User: The target is an EthD family reductase from Chloroflexota.

Target sequence: MIKFMVMFRQPENAERFENTYQDFLALVERIPDIRRRQVVHGTGSPGGAPMYYRILEIYFDSQDIMEESLKSDAGQEAGAELYRLPKDSFELLYGDVYEEDGGSTPTAEPADAPAESSAEPAEEAQAGAVKASSAD

Starting nanobody, numbered sequentially: QVQLVESGGGLVQPGGSLRLSCAASGFTVQTYSMYWVRQAPGKGPEWLSHMYILINSAKYTDSVKGRFTISRDNAKNTLYLQMNSLKPDDTAVYYCVAGEYRRRTIYYWGQGTQVTVSS

Structure prediction before any mutation:
């Protein structure tokens, strides 16, 4: 699996950026063979304000699929819209993605649960913990 | 104003090499689709190579595949065509072309540079 990343720096004009970003995103939605799309909103960094305002992550099954999808009319149109943004306001990167073993931390069990009752493990709490760790 | 100026053409013997340059102004070469197109006397234009935006990838017509290489230097805002193993049939005027992708693509052409391959 491969990921194509658009890393947007802090915009000089947030309203203008958001308008262009929405037009760009509408074109991205027409790109063929996207496996998944994620958005990271920069909320902070250890040094203060985050370097990146927003990161768009677009997943494809392989390098060849990504290249054909981005070469399509839809991909080229989305790219043209992206390049309407100010010079040096974003960075592009793509690379291989794989999951390593042991990527999650186990959830602790309740300390004083009574004898087994009709309460199954809290699936919402397990789903919430899994959901909170899944970066979606 | 978009401008494209080709250079590096000339006379070369069969089997020789040339590198064509296309200096661009009024836009950044990485933001437009870039092409090399040639036209031989009495023939229509032949679109040789396409350098895409967003990806560092190119497409070639069969007649030049493996012999010609399109590339760009973003710092110099310049497109290149490296031509190896030149044949008499490669004799033509070579054009740099930039495609501004919109609802329909708008193409901007350079003036062309002559390449002549003969012994």
């Amino acid at each position: 699996m491969i990921k194509f990343m658009v890393m947007f720096r802090q915009p000089e004009n947030a309203e203008r950026f958001e308008n262009t970003y929405q037009d760009f995103l509408a074109l991205v939605e027409r790109i063929p063979d996207i496996r998944r799309r994620q958005v990271v909103h920069g909320t902070g960094s250890p040094g203060g304000a985050p370097m990146y305002y927003r990161i768009l992550e677009i997943y494809f099954d392989s390098q060849d699929i990504m290249e054909e999808s981005l070469k399509s009319d839809a991909g080229q149109e989305a790219g043209a819209e992206l390049y309407r943004l100010p010079k040096d306001s974003f960075e592009l990167l793509y690379g291989d993605v794989y999951e390593e073993d042991g990527g999650s931390t186990p959830t602790a069990e309740p300390a004083d649960a009574p004898a087994e009752s009709s309460a199954e493990p809290a699936e919402e709490a397990q789903a919430g913990a899994v959901k909170a760790s899944s970066a979606d | 104003q978009v401008q494209l100026v080709e250079s590096g053409g000339g006379l070369v013997q069969p089997g020789g090499s040339l590198r064509l340059s296309c200096a661009a102004s009024g836009f950044t070469v990485q933001t437009y689709s870039m092409y090399w197109v040639r036209q031989a006397p009495g023939k229509g234009p032949e679109w040789l190579s396409h350098m895409y935006i967003l990806i560092n990838s190119a497409k070639y017509t069969d007649s030049v595949k493996g012999r010609f290489t399109i590339s760009r230097d973003n710092a110099k805002n310049t497109l290149y065509l490296q031509m190896n193993s030149l044949k008499p049939d490669d004799t033509a005027v070579y054009y740099c072309v930039a495609g501004e992708y919109r609802r329909r693509t708008i193409y901007y052409w350079g003036q062309g540079t002559q390449v002549t391959v003969s012994s």

Advisor: All structures and effects on binding here are computed, with nothing measured in the lab.

User: The first trial makes Tyr52→Trp in the binder's CDR2 and Tyr101→Arg in CDR3. Tyr52 touches the target's Lys71 and Gln76, and Tyr101 touches Gln76. What happens?

Advisor: The pair is a predicted gain and becomes the baseline. Trp52 keeps the same partners, while Arg101 forms a salt bridge with the target's Asp73 and touches Glu77 and Ala80. A positive charge plausibly suits this acidic patch, though either swap could contribute.

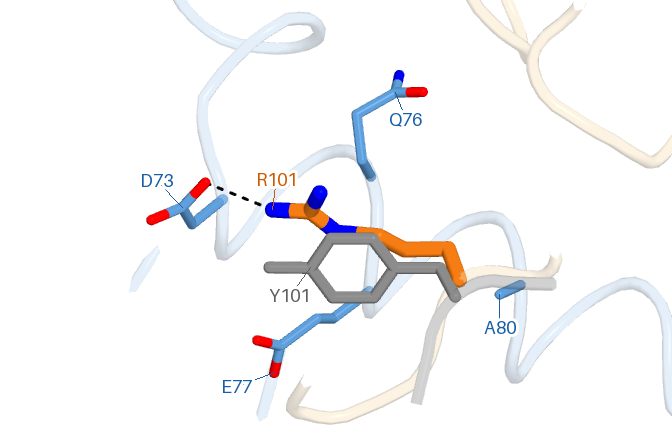
Tyr101→Arg near Asp73, Gln76, Glu77 and Ala80, with the old side chain gray, the new one orange and the target blue. In every panel, a dashed line is a polar contact in that particular model; the text counts only contacts that most of the models share.

User: What about Trp52→Gln with Ile55→Ser? In CDR2, Ile55 lies against the target's Glu67, Leu70 and Lys71.

Advisor: This is predicted to bind far worse, and no reliable pose emerges. Both swaps give up nonpolar surface that probably covers the target's helix.

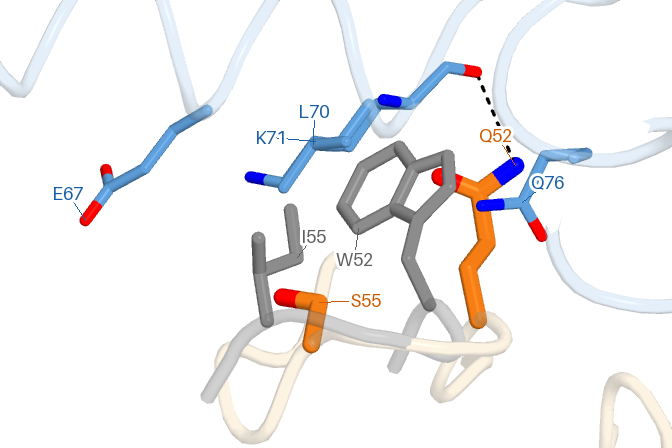
Trp52→Gln and Ile55→Ser beside the target's Glu67, Leu70, Lys71 and Gln76.

User: Next are Ser33→Tyr in CDR1, Arg101→Lys and Arg103→Leu. Ser33 hydrogen-bonds to the target's Gln76, Arg101 pairs with Asp73, and Arg103 has no lasting partner.

Advisor: The result is a large predicted loss. The binder's placement is uncertain, so contacts cannot show which swap matters.

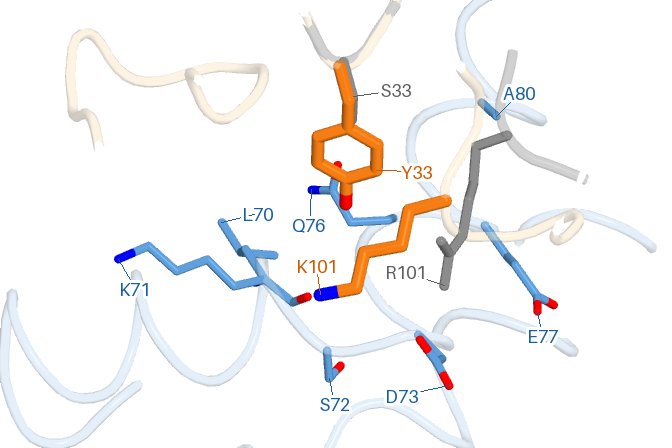
Arg101→Lys and Ser33→Tyr laid onto the earlier pose, near the target's Asp73 and Gln76.

User: And Leu54→Ala with Arg101→Gln? Leu54, in CDR2, nestles among the target's Phe4, Leu70, Gly79 and Tyr83.

Advisor: Predicted binding is far worse, with no dependable pose. Alanine would leave that hydrophobic pocket underfilled, and neutral glutamine cannot form a salt bridge.

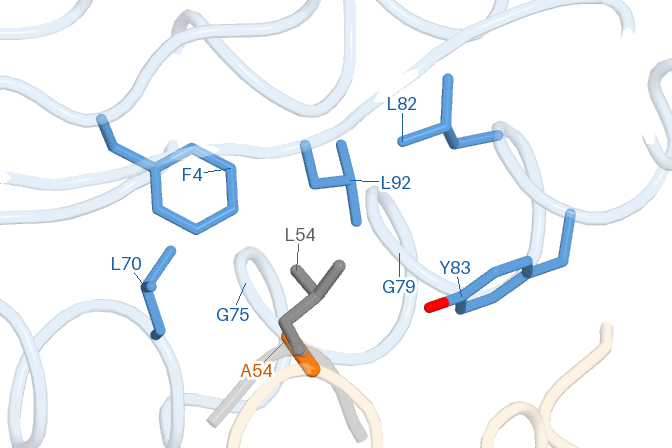
Leu54→Ala laid onto the earlier pose, among the target's Phe4, Leu70, Gly79 and Tyr83.

User: How do Leu54→Thr and Arg101→Lys fare at those same sites?

Advisor: They bring a large predicted loss. Lys101 still pairs with the target's Asp73, but Thr54 reaches only Gly79. Losing the hydrophobic contacts is a likely cause, although lysine may share the blame.

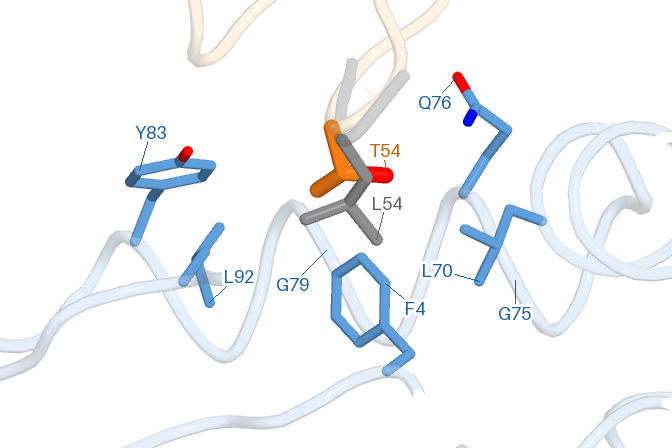
Leu54→Thr with the target's Phe4, Leu70, Gly79 and Tyr83.

User: Now Thr31→Ala, Ile53→Tyr and Arg101→Lys. Thr31, in CDR1, touches the target's Tyr83. Ile53, in CDR2, rests against Gln76, Gly79, Ala80 and Tyr83, and makes a backbone hydrogen bond to Gln76.

Advisor: The trio is predicted to bind far worse. Ala31 and Tyr53 keep their predecessors' partners, and Lys101 keeps the salt bridge. The binder's Leu54 loses Tyr83, but the contacts hardly explain so large a drop.

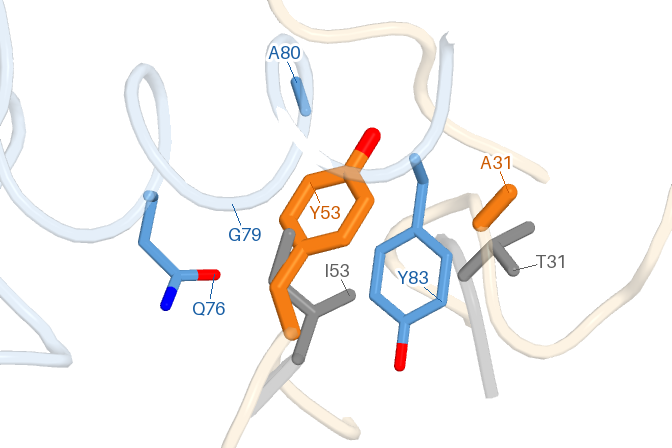
Ile53→Tyr and Thr31→Ala beside the target's Gln76, Gly79, Ala80 and Tyr83.

User: What of Trp52→Leu and Arg101→Thr, replacing the ring by the target's Lys71 and the charge by Asp73?

Advisor: That is a large predicted loss, and the pose is unresolved. Leucine lacks a broad aromatic face, and threonine is short and uncharged; either could matter.

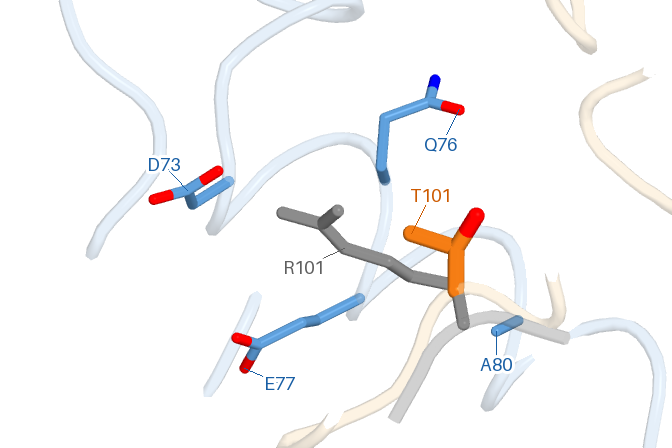
Arg101→Thr laid onto the earlier pose, near the target's Asp73, Gln76, Glu77 and Ala80.

User: Then comes Trp52→Glu with Leu54→Tyr, changing the residue over the target's Lys71 and Gln76 and the one in the pocket.

Advisor: The design is predicted to bind far worse, without a trustworthy pose. Glutamate may be a poor substitute for a ring despite the nearby lysine, and tyrosine may fit the pocket badly.

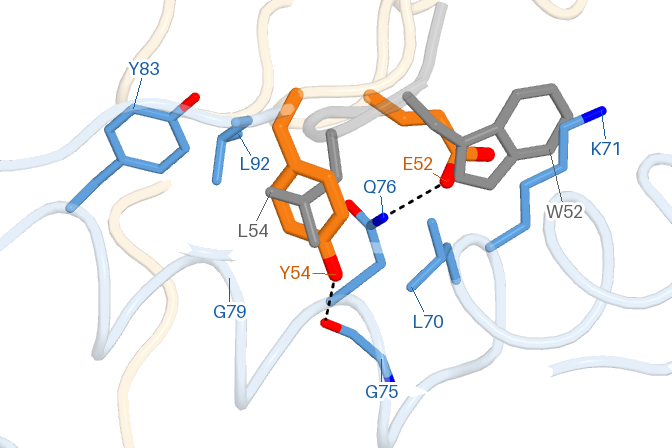
Leu54→Tyr and Trp52→Glu near the target's Leu70, Lys71, Gln76 and Tyr83.

User: And Trp52→Tyr with Leu54→Trp, at the same positions?

Advisor: It is a predicted loss. Tyr52 keeps the target's Lys71 and Gln76. Trp54 reaches further, adding the target's Phe24, Ile31, Ala78 and Leu82 and a hydrogen bond to the Gly75 backbone. However, the binder's Ser33 and Ile53 lose contacts with Gln76, so filling the pocket further may unsettle neighboring residues.

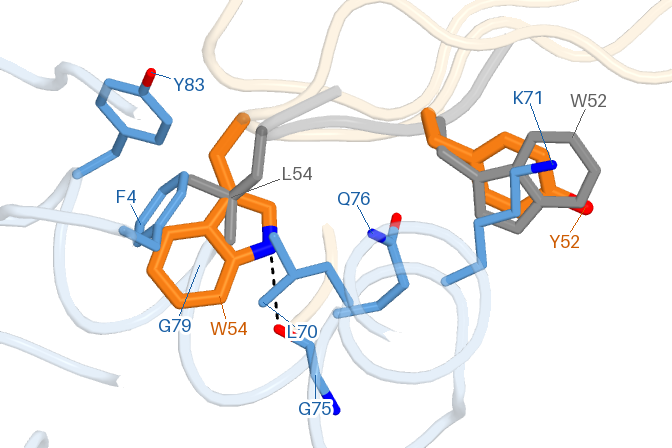
Leu54→Trp and Trp52→Tyr with the target's Phe4, Leu70, Lys71, Gly75 and Gln76.

User: In CDR1, what do Gln30→Glu and Thr31→Gly do? Gln30 grazes the target's Tyr83, and Thr31 sits against it.

Advisor: They are predicted to bind better, and join the baseline. Glu30 now rests against Tyr83, while Gly31 only brushes Ala80 and Tyr83. Glycine may let the loop settle differently, but the swaps cannot be separated.

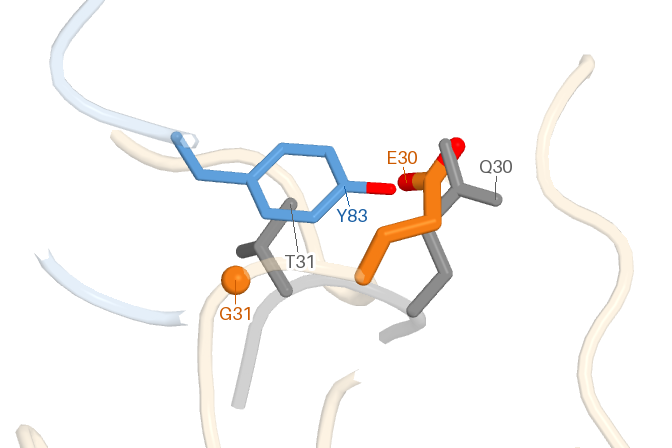
Gln30→Glu and Thr31→Gly beside the target's Tyr83.

User: Next is Leu54→Tyr with Arg101→Tyr. Leu54 now touches the target's Phe4, Leu70 and Gly79, while Arg101 pairs with Asp73 and touches Gln76.

Advisor: A large predicted loss follows, and the pose shifts. Tyr54 adds Tyr83 and a hydrogen bond to the Gly75 backbone, but Tyr101 trades the salt bridge for a hydrogen bond, and the binder's Ile55 leaves Glu67. Both the added bulk and the lost charge could contribute.

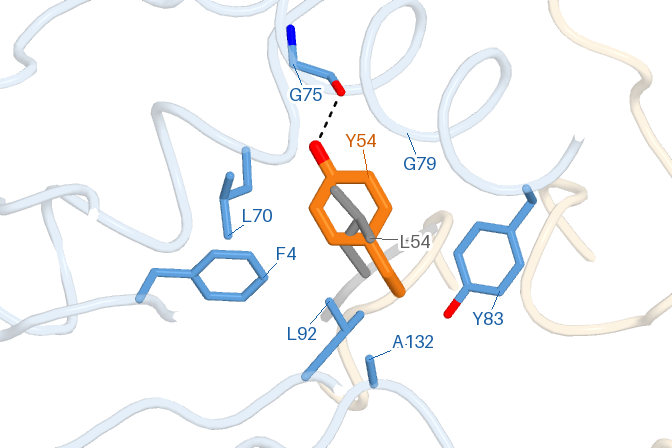
Leu54→Tyr near the target's Phe4, Leu70, Gly75 and Tyr83, with the old binder laid onto the new pose.

User: What about Leu54→Tyr with Ser33→Tyr? In this baseline, Ser33 only skims the target's Gln76.

Advisor: This is predicted to bind far worse. Tyr33 touches Gln76, and Tyr54 adds Tyr83, Leu92 and the Gly75 hydrogen bond. Yet the binder's Ile53 loses side-chain contact with Gln76 and Tyr83, and Ile55 loses Glu67, suggesting that the rings displace CDR2.

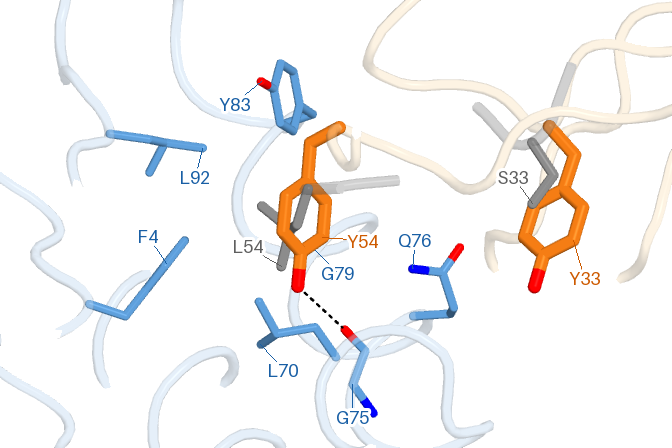
Leu54→Tyr and Ser33→Tyr among the target's Phe4, Gly75, Gln76, Tyr83 and Leu92.

User: Now Ile55→Leu, Gly99→Arg and Thr105→Asn. Ile55 touches the target's Glu67, Leu70 and Lys71; the others, in CDR3, make no consistent contact.

Advisor: Together they give a predicted gain and form the new baseline. Leu55 keeps the same partners, and Arg99 and Asn105 have no stable ones. The binder's Arg102 gains a salt bridge with the target's Glu81, perhaps through a subtle change in CDR3's shape.

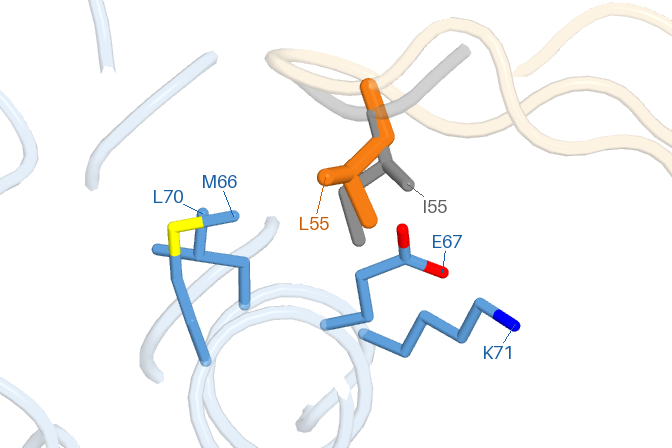
Ile55→Leu beside the target's Met66, Glu67, Leu70 and Lys71.

User: How about Glu30→Phe, Ile53→Ser and Ser57→Tyr? Glu30 touches the target's Tyr83 and now pairs with Lys87. Ile53 spans Gln76, Gly79, Ala80 and Tyr83, and Ser57, in CDR2, grazes Glu67 and Lys71.

Advisor: The predicted loss is large. Phe30 keeps Tyr83 without the salt bridge, and Ser53 retains only the backbone hydrogen bond. Tyr57 touches Lys71, which apparently cannot make up for these losses.

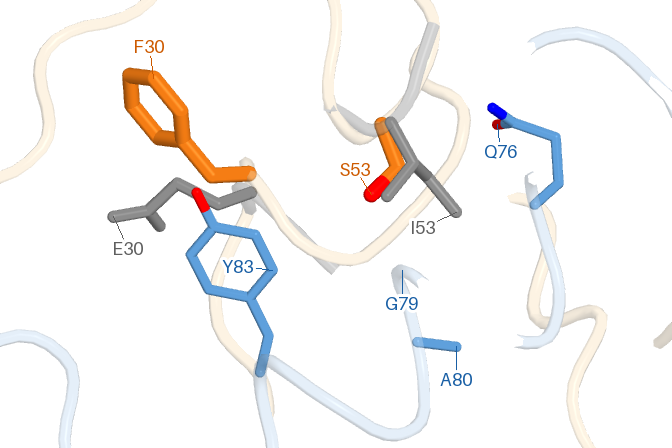
Ile53→Ser and Glu30→Phe near the target's Gln76, Gly79, Ala80 and Tyr83, with the old binder laid onto the new pose.

User: And Ile53→Val with Ser57→Glu, starting from those same contacts?

Advisor: The pair is predicted to bind worse. The shorter Val53 misses the target's Ala80. Glu57 forms a salt bridge with Lys71 but sits near the negative Glu67, where repulsion may offset the attraction.

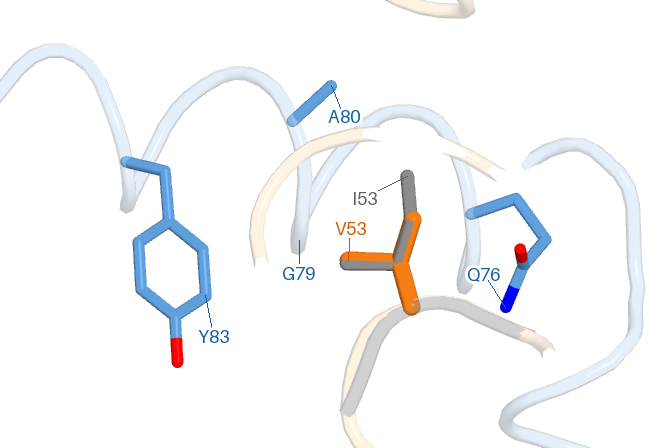
Ile53→Val against the target's Gln76, Gly79, Ala80 and Tyr83.

User: What do Ser33→Tyr and Arg101→Lys do? Here Ser33 hydrogen-bonds to the target's Gln76, and Arg101 touches Gln76 and pairs with Asp73.

Advisor: They produce a large predicted loss. Tyr33 touches Gln76 without the hydrogen bond, Lys101 keeps only the salt bridge, and the binder's Ile53 loses Ala80 and Tyr83. The ring may crowd the interface, though lysine could also be responsible.

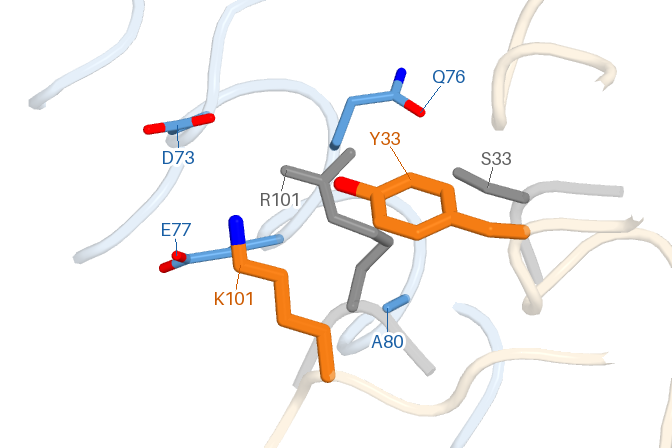
Arg101→Lys and Ser33→Tyr near the target's Asp73, Gln76, Glu77 and Ala80.

User: Which design is best overall?

Advisor: It carries Gln30→Glu, Thr31→Gly, Tyr52→Trp, Ile55→Leu, Gly99→Arg, Tyr101→Arg and Thr105→Asn. It is predicted to bind far better than the start, with a confidently modelled interface.

Final sequence: QVQLVESGGGLVQPGGSLRLSCAASGFTVEGYSMYWVRQAPGKGPEWLSHMWILLNSAKYTDSVKGRFTISRDNAKNTLYLQMNSLKPDDTAVYYCVARERRRRNIYYWGQGTQVTVSS

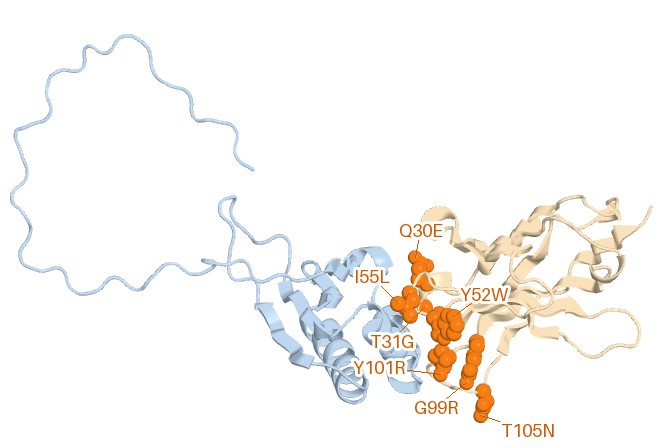
The final complex, with the target pale blue, the binder pale orange and side chains that differ from the start as orange spheres.

User: So what does this target want from a binder?

Advisor: The predictions favor a hydrophobic CDR2 flanked by charge pairs, though every swap was tested alongside others. At the center, the binder's Trp52 covers the target's Lys71 and Gln76, Ile53 spans Gln76 to Tyr83, Leu54 sits by Phe4, Leu70 and Gly79, and Leu55 lies along Glu67, Leu70 and Lys71. That suggests an aromatic ring at 52 and medium-sized aliphatic side chains at 53 to 55.

Around them, the predictions favor the binder's Arg101 for the target's Asp73, Arg102 for Glu81, Glu30 for Tyr83 and Lys87, and a small hydrogen-bonding Ser33 for Gln76. They argue against small or polar replacements at 52 to 55, rings at 33, 53 or 54, and replacing Arg101, even with lysine.